# Reshaping a nanobody against a beta-lactamase domain protein

The target, a beta-lactamase domain protein from Acidobacteriota: MGTVDVYLTTHHGKKTSSSPQMVWALHPKVAIMNNGPTTGGSVEAWTTVHNSPGLLDLWQLHKALLNDKSHNSGESYIANLDEHCEGSWIKLTAAQDGSFTVENSRTGYSKSYKK

The starting nanobody: EVQLQASGGGLVQAGGSLRLSCAASGRISSNYYTAWFRQAPGKEREFVTAISWSGDTTSYTDSVKGRFTISRDNAKNTVYLEMNSLKPEDTAVYYCATMEYRPGWDPADPDNYAYWGQGTQVTVSS

Co-folded model of the target and the binder:
């Protein structure tokens, strides 16, 4: 199994989408969880991705409203915070040298990662 | 225990440049972030930029992207902020701070930073 820099969750990050053994073998640097406010991003799925070996950051399309604070990333990493979604996005931009930048449109916060 | 010394502030005309330094004493390990925050008179302290120990990750608030560059020299235990194309709205006291980064913690939240330097004043005249 090869390694990746960025992991995008499948099935909105539902708890049945990938086993810990598969996700962890990818050794992602950054994960982007494509969850809704109450769909995907369960405590189990969130925790599996969050505990990936070598993971630097976990970005979320939406705050997982069914999770407590300890099972959500800091708000700079979260595009949409409440049930009435404003359509904020997470954008990944890759450069030819293998570096990439992730941006939260709600706040403009961006973070760049070298290869 | 970490102690931080911020320096390099001054008075500069709009469009000018400054370089701030944040020198650390004590051990900063590979899981620490160093950040710059700023506080204008009458305003809340706001996040400007942060860098990981390795220098491999950097983050910026929207208003400084493309104008400010954070970097580090680990041999000197020092983090730099190159500020170019300065605007009057950049006028503030600039503080450097460090936190032991943990996944899930917000680098832009000042409450996550355990160690803070003294401020250095940056004044941008029009």
């Amino acid at each position: 199994m090869g390694t990746v820099d960025v992991y995008l969750t499948t099935h909105h990050g539902k708890k049945t989408s990938s086993s810990p053994q598969m996700v962890w073998a990818l050794h992602p640097k950054v994960a982007i969880m494509n969850n809704g406010p109450t769909t995907g991003g369960s405590v189990e799925a969130w925790t599996t991705v969050h505990n990936s070996p070598g993971l630097l950051d976990l970005w979320q399309l939406h705050k997982a409203l069914l999770n407590d604070k300890s099972h959500n990333s800091g708000e700079s990493y979260i595009a949409n915070l409440d049930e009435h979604c404003e359509g904020s996005w997470i954008k990944l931009t890759a450069a030819q040298d293998g570096s990439f930048t992730v941006e939260n449109s709600r706040t403009g916060y961006s973070k760049s990662y070298k290869k | 225990e970490v102690q931080l010394q911020a320096s390099g502030g001054g008075l500069v005309q709009a469009g000018g440049s400054l370089r701030l330094s944040c020198a650390a004493s004590g051990r900063i390990s590979s899981n620490y972030y160093t950040a710059w925050f700023r506080q204008a008179p009458g305003k809340e302290r706001e996040f400007v930029t942060a860098i990981s120990w390795s220098g491999d990750t950097t983050s910026y608030t929207d208003s400084v992207k493309g104008r400010f560059t954070i970097s580090r020299d680990n041999a000197k235990n020092t983090v730099y902020l190159e500020m170019n194309s300065l605007k009057p709205e950049d006028t503030a006291v600039y503080y450097c701070a460090t936190m032991e980064y943990r996944p899930g913690w917000d680098p832009a939240d000042p409450d996550n930073y355990a160690y803070w330097g003294q401020g250095t004043q940056v004044t941008v005249s029009s």

The site has two parts. Binder residues 56 to 60 pair backbone to backbone with target residues S110 to K114, along a strand. CDR3 lies across target H50, D57 and G74 to Y77. Numbering is sequential along each chain. All structures and outcomes here are computed predictions, with no experiment to confirm them.

## 1. Y33F+D56S+P103W+D106Y

Binder Y33, D56 and P103 hydrogen-bond to target K111, K114 and H50, respectively, and D106 to target E75 and S76. The design scores far below the start, which remains the current lead. It has no reliable placement, possibly because tyrosine cannot reproduce the compact hydrogen bonding of D106.

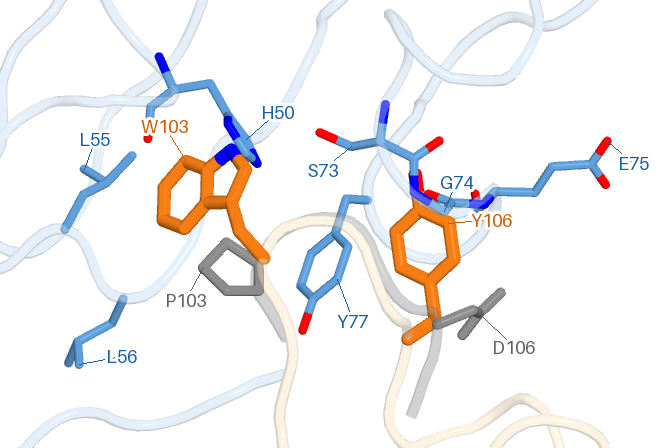
D106Y+P103W overlaid on the earlier pose near target H50 and E75, with old side chains gray, new ones orange and target residues blue. Throughout, dashed lines are the polar contacts of just the one model drawn; the text counts only contacts that most of the models share.

## 2. Y32A+W53Y+T57V+W105L

Binder Y32 and W53 make no steady contact, T57 rests on target Y113, and W105 grazes target Y77. The set is predicted to boost binding and becomes the current lead. V57 now also reaches target K111, the L105 backbone hydrogen-bonds to target Y77, and binder Y101 gains a bond to target K111. Any of these could contribute.

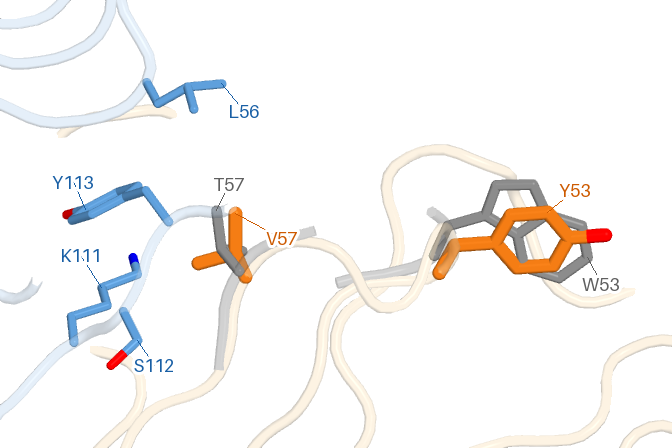
T57V+W53Y, with target K111 and Y113.

## 3. Y33R+G55P+Y101K+G104M

Binder Y33 and Y101 both hydrogen-bond to target K111, and Y101 also to target D57 and Y77. G55 skims target K114, while G104 pairs with the backbone of target G74. The modelled interaction gets much weaker, leaving no dependable pose. Two new positive charges near target K111 may be partly responsible.

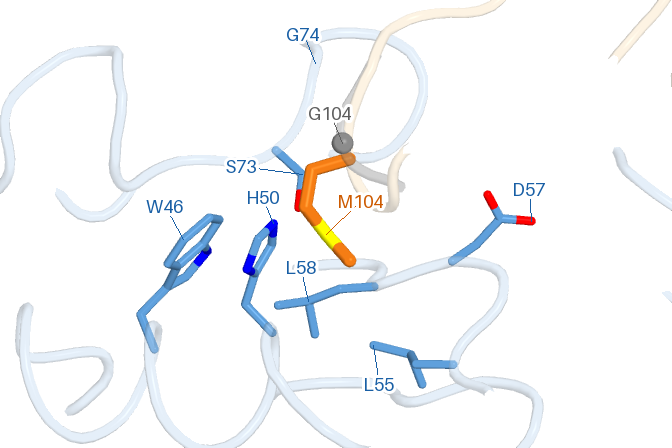
G104M, with target H50, L58 and G74.

## 4. D56N+T58N+S59G+L105I

The backbones of binder D56, T58 and L105 bond to target K114, S112 and Y77, and S59 contacts target Y109 and K111. This design is predicted to bind far more weakly. Its position is uncertain, but asparagine and glycine favor strands less than threonine does, so the pairing may loosen.

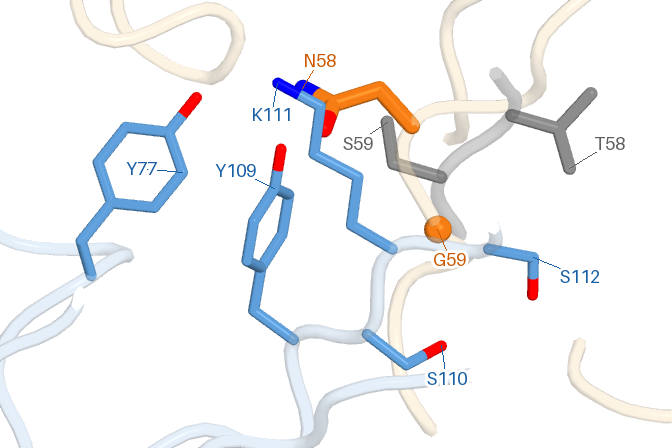
T58N+S59G overlaid on the earlier pose, beside target Y109 to S112.

## 5. P103V

Binder P103 touches target L56 and makes a backbone hydrogen bond to target H50. Valine is predicted to strengthen binding and is carried forward. It keeps that bond and nestles against target H50, L55, L56 and D57. The gain belongs to this one substitution, probably because a small branched side chain fits the partly hydrophobic patch more fully.

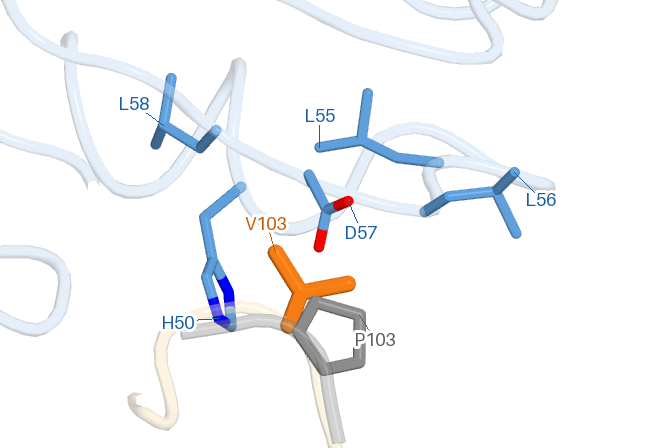
P103V, with target H50, L55, L56 and D57.

## 6. Y33E+M99F+A114S

Of these binder residues only Y33 has a steady partner, target K111. Predicted binding is about the same, and the current lead stays. E33 forms no lasting salt bridge to that lysine, and F99 and S114 find no partner. The bond from binder L105 to target Y77 also disappears, without evident net cost.

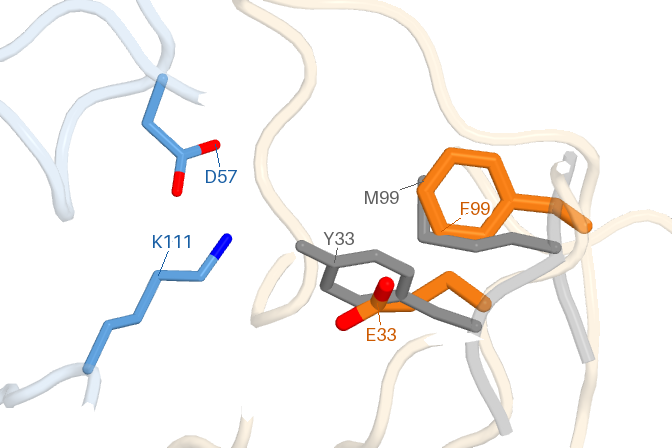
Y33E+M99F, with target D57 and K111.

## 7. Y33I

Binder Y33 lies against target K111 and hydrogen-bonds to it. With isoleucine, the design scores level with the current lead and is not kept. I33 has no steady contact, and the L105 bond to target Y77 goes again, suggesting that both interactions are dispensable.

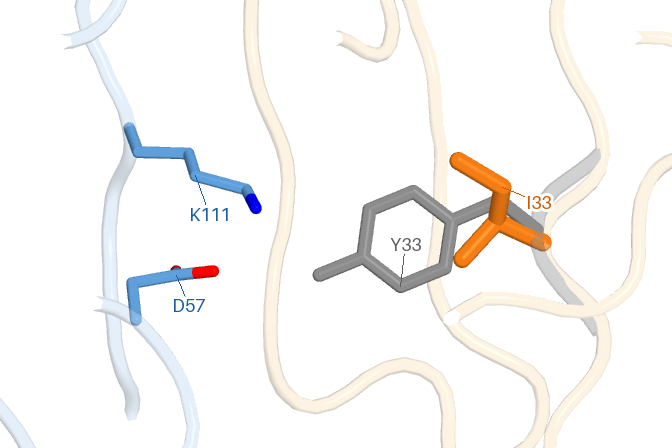
Y33I, with target D57 and K111.

## 8. S59A+Y101R+D106N

Binder S59 sits against target Y109 and K111, Y101 bonds to target D57 and Y77, and D106 to target E75 and S76. Together the substitutions are predicted to diminish binding sharply, and no clear pose emerges. Aspartate suits the exposed backbone amides at the start of a helix, so neutral asparagine may serve less well, though losing Y101 could matter as much.

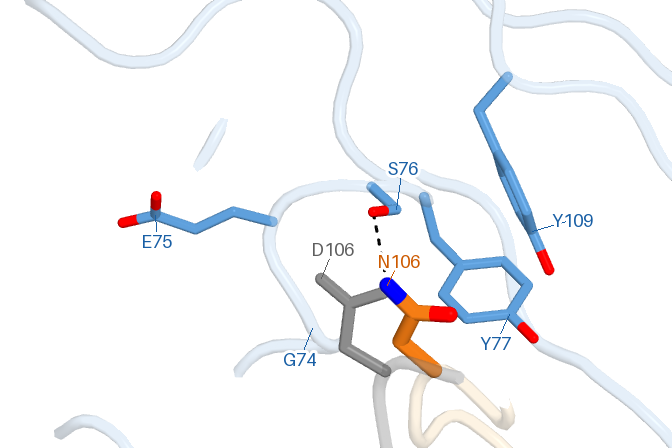
D106N, with target G74 to Y77.

## 9. V57Q+S59I+V103Y+D106N

Binder V57 and S59 lie along the target strand, V103 occupies the patch by target H50, and D106 holds target E75 and S76. The result scores far below the current lead. Its contacts cannot be read reliably. Tyrosine may be too large at 103, and D106N is again a suspect.

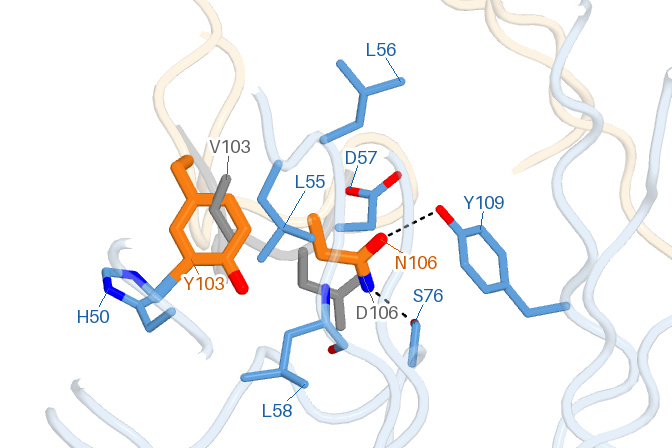
V103Y+D106N, with target H50, L55, L56 and S76.

## 10. V57T

Binder V57 touches target K111 and Y113. Restoring threonine leaves the modelled interaction essentially unchanged, and the current lead keeps valine. T57 touches only target Y113, and the L105 bond to target Y77 is lost. The similar branched shapes seem interchangeable here.

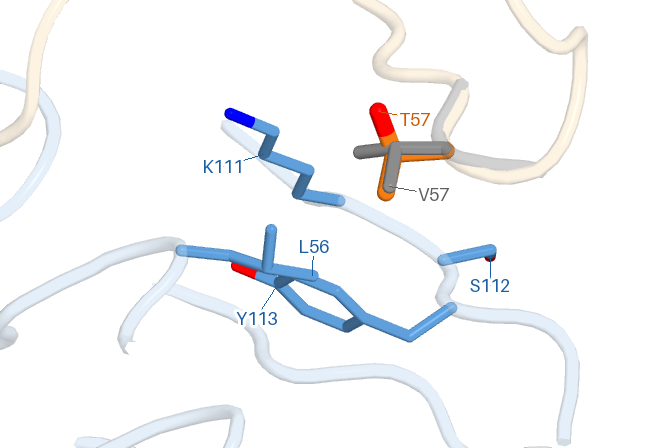
V57T, with target K111 and Y113.

## 11. Y33I+V57T+L105I

Binder Y33 contacts target K111, V57 contacts target K111 and Y113, and the L105 backbone bonds to target Y77. The combination is predicted to bind more tightly and becomes the current lead. Positions 33 and 57 let go of target K111 and I105 only brushes target Y77, while binder P107 gains contact with target Y109.

Y33I and V57T are each neutral alone, so the gain may come from L105I or from the three acting together, perhaps by reseating CDR3.

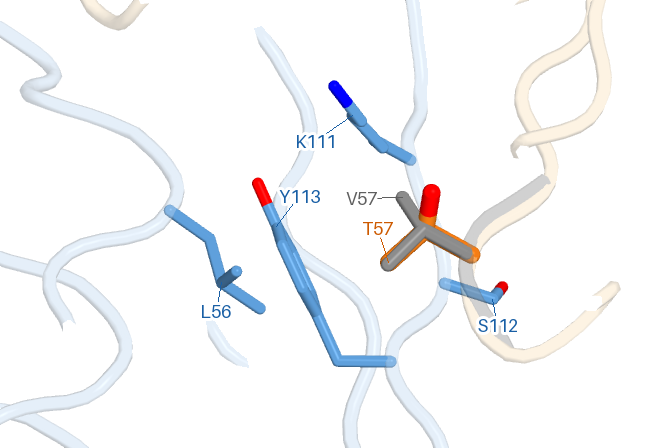
V57T, with target L56 and K111 to Y113.

## 12. G55Q+D56W+G104S+D106K

Binder G55 and D56 sit by target K114, G104 bonds to target G74, and D106 to target E75 and S76. The modelled interaction gets far weaker, with no trustworthy placement. Reversing the charge at 106 plausibly disrupts the bonds to the helix, although the other substitutions may share the blame.

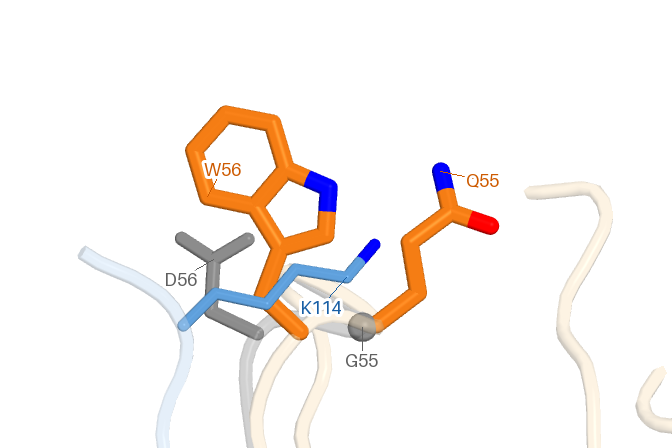
D56W+G55Q overlaid on the earlier pose, beside target K114.

## 13. T57V+I105E+A114D

Binder T57 rests on target Y113, I105 grazes target Y77, and A114 has no steady partner. These substitutions are predicted to weaken binding. V57 regains target K111, but target Y109 loses its hydrogen bond with binder S59 and its contact with binder P107. Since valine and threonine look equivalent in design 10, the new carboxylates are the likelier cause.

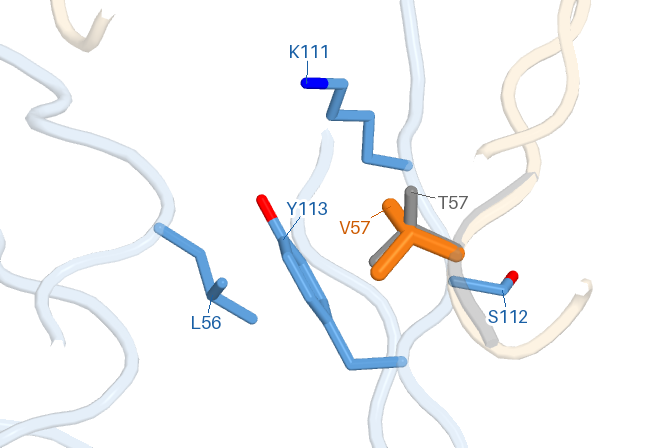
T57V, with target K111 and Y113.

## 14. S59G

Binder S59 hydrogen-bonds to target Y109 and leans on it and target K111. Glycine scores about the same and is not adopted. It only skims target Y109 to K111, so the serine side chain appears to add little, and its removal alone probably does not explain design 4.

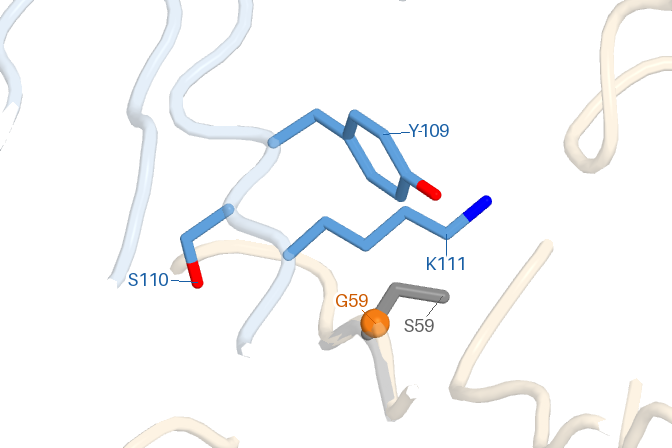
S59G, with target Y109, S110 and K111.

## 15. G55D+T58F+Y101I+G104F

Binder G55 lies near target K114, T58 and G104 pair with the backbones of target S112 and G74, and Y101 bonds to target D57 and Y77. The design is predicted to bind much more weakly and cannot be placed with confidence. Isoleucine lacks the tyrosine hydroxyl, and phenylalanine may block the close approach that glycine allows.

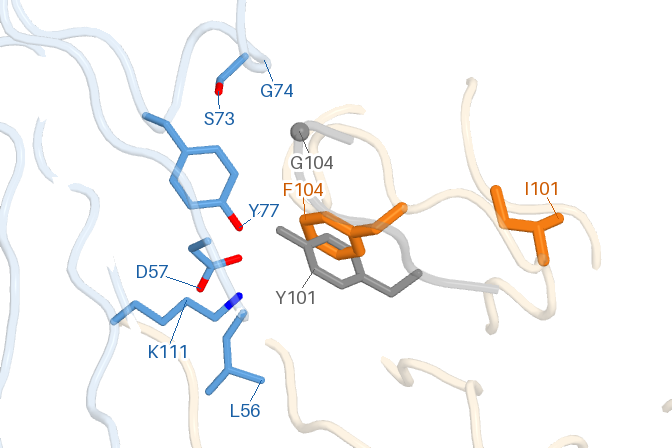
G104F+Y101I overlaid on the earlier pose, with target D57, G74 and Y77.

## 16. D56A+S59N+Y101V+G104S

Binder D56 and S59 bond to target K114 and Y109, Y101 to target D57 and Y77, and G104 to target G74. This set scores far below the current lead, and its geometry is uncertain. Valine cannot make side-chain hydrogen bonds, and even serine may disturb a loop shaped around glycine.

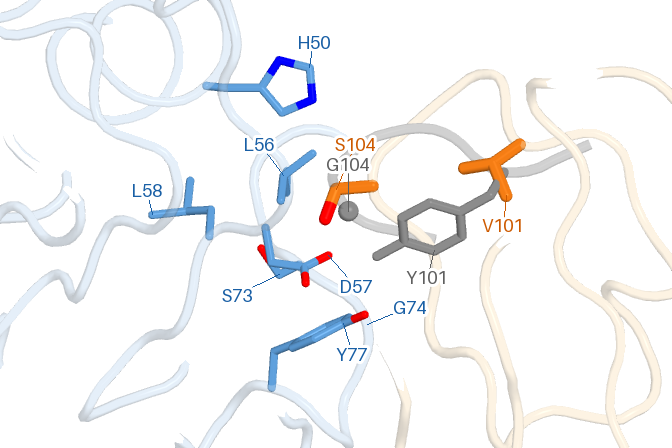
Y101V+G104S overlaid on the earlier pose, with target D57, G74 and Y77.

## 17. G55E

Binder G55 makes only glancing contact with target K114. Predicted binding holds steady, and the current lead stays. Glutamate scarcely engages the lysine, suggesting that an opposite charge offers little at this edge. Binder T57 picks up target K111, while D56 stops resting against target K114.

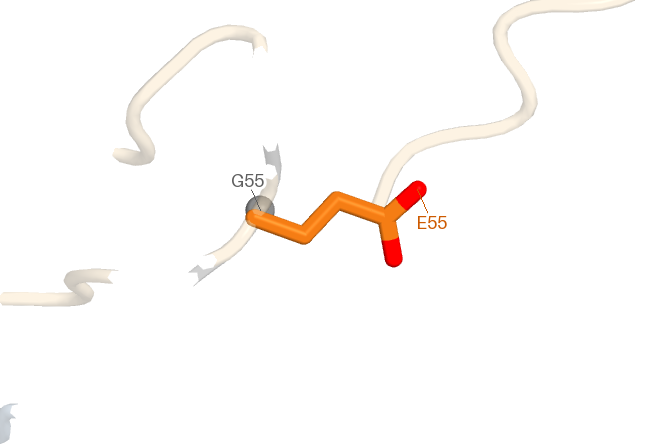
G55E, with no target residue close enough to be drawn.

## The best design and what the target favors

Design 11 is the best overall, scoring far above the start with a confidently predicted interface. It carries Y32A+Y33I+W53Y+P103V+W105I, with position 57 back at threonine.

Its sequence: EVQLQASGGGLVQAGGSLRLSCAASGRISSNAITAWFRQAPGKEREFVTAISYSGDTTSYTDSVKGRFTISRDNAKNTVYLEMNSLKPEDTAVYYCATMEYRVGIDPADPDNYAYWGQGTQVTVSS

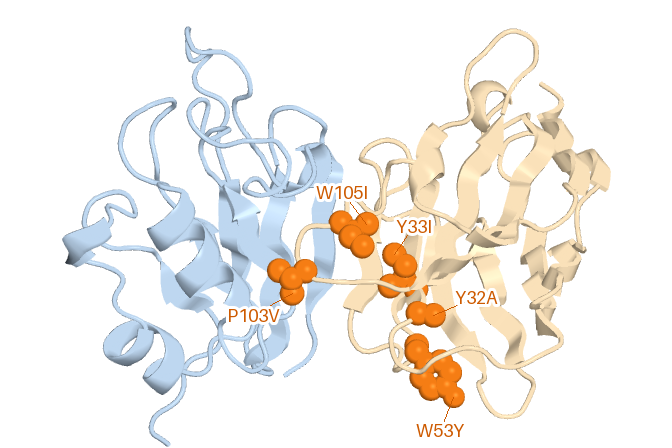
The final complex, with the target pale blue, the binder pale orange and side chains that differ from the start as orange spheres.

Along the strand, the predictions favor preserving the backbone pairing of binder D56, T58 and Y60 with target K114, S112 and S110. Threonine or valine suits position 57, and serine or glycine suits 59. Binder F47 against target Y109 and the K65 salt bridge to target E103 persist, though neither is varied. Position 33 does not need to reach the target.

In CDR3, the clearest preference is for compact, hydrophobic valine at 103, against target H50, L55 and L56. The best model also has tyrosine at 101 bonding to target D57 and Y77, glycine at 104 meeting target G74, aspartate at 106 holding target E75 and S76, and proline at 107 against target Y77 and Y109.

The predictions argue against large aromatics at 103, acidic residues at binder 105 and 114 together, and replacing binder D56, T58, Y101, G104 or D106. All of these cautions come from designs with several substitutions, so the cost of each alone remains unknown.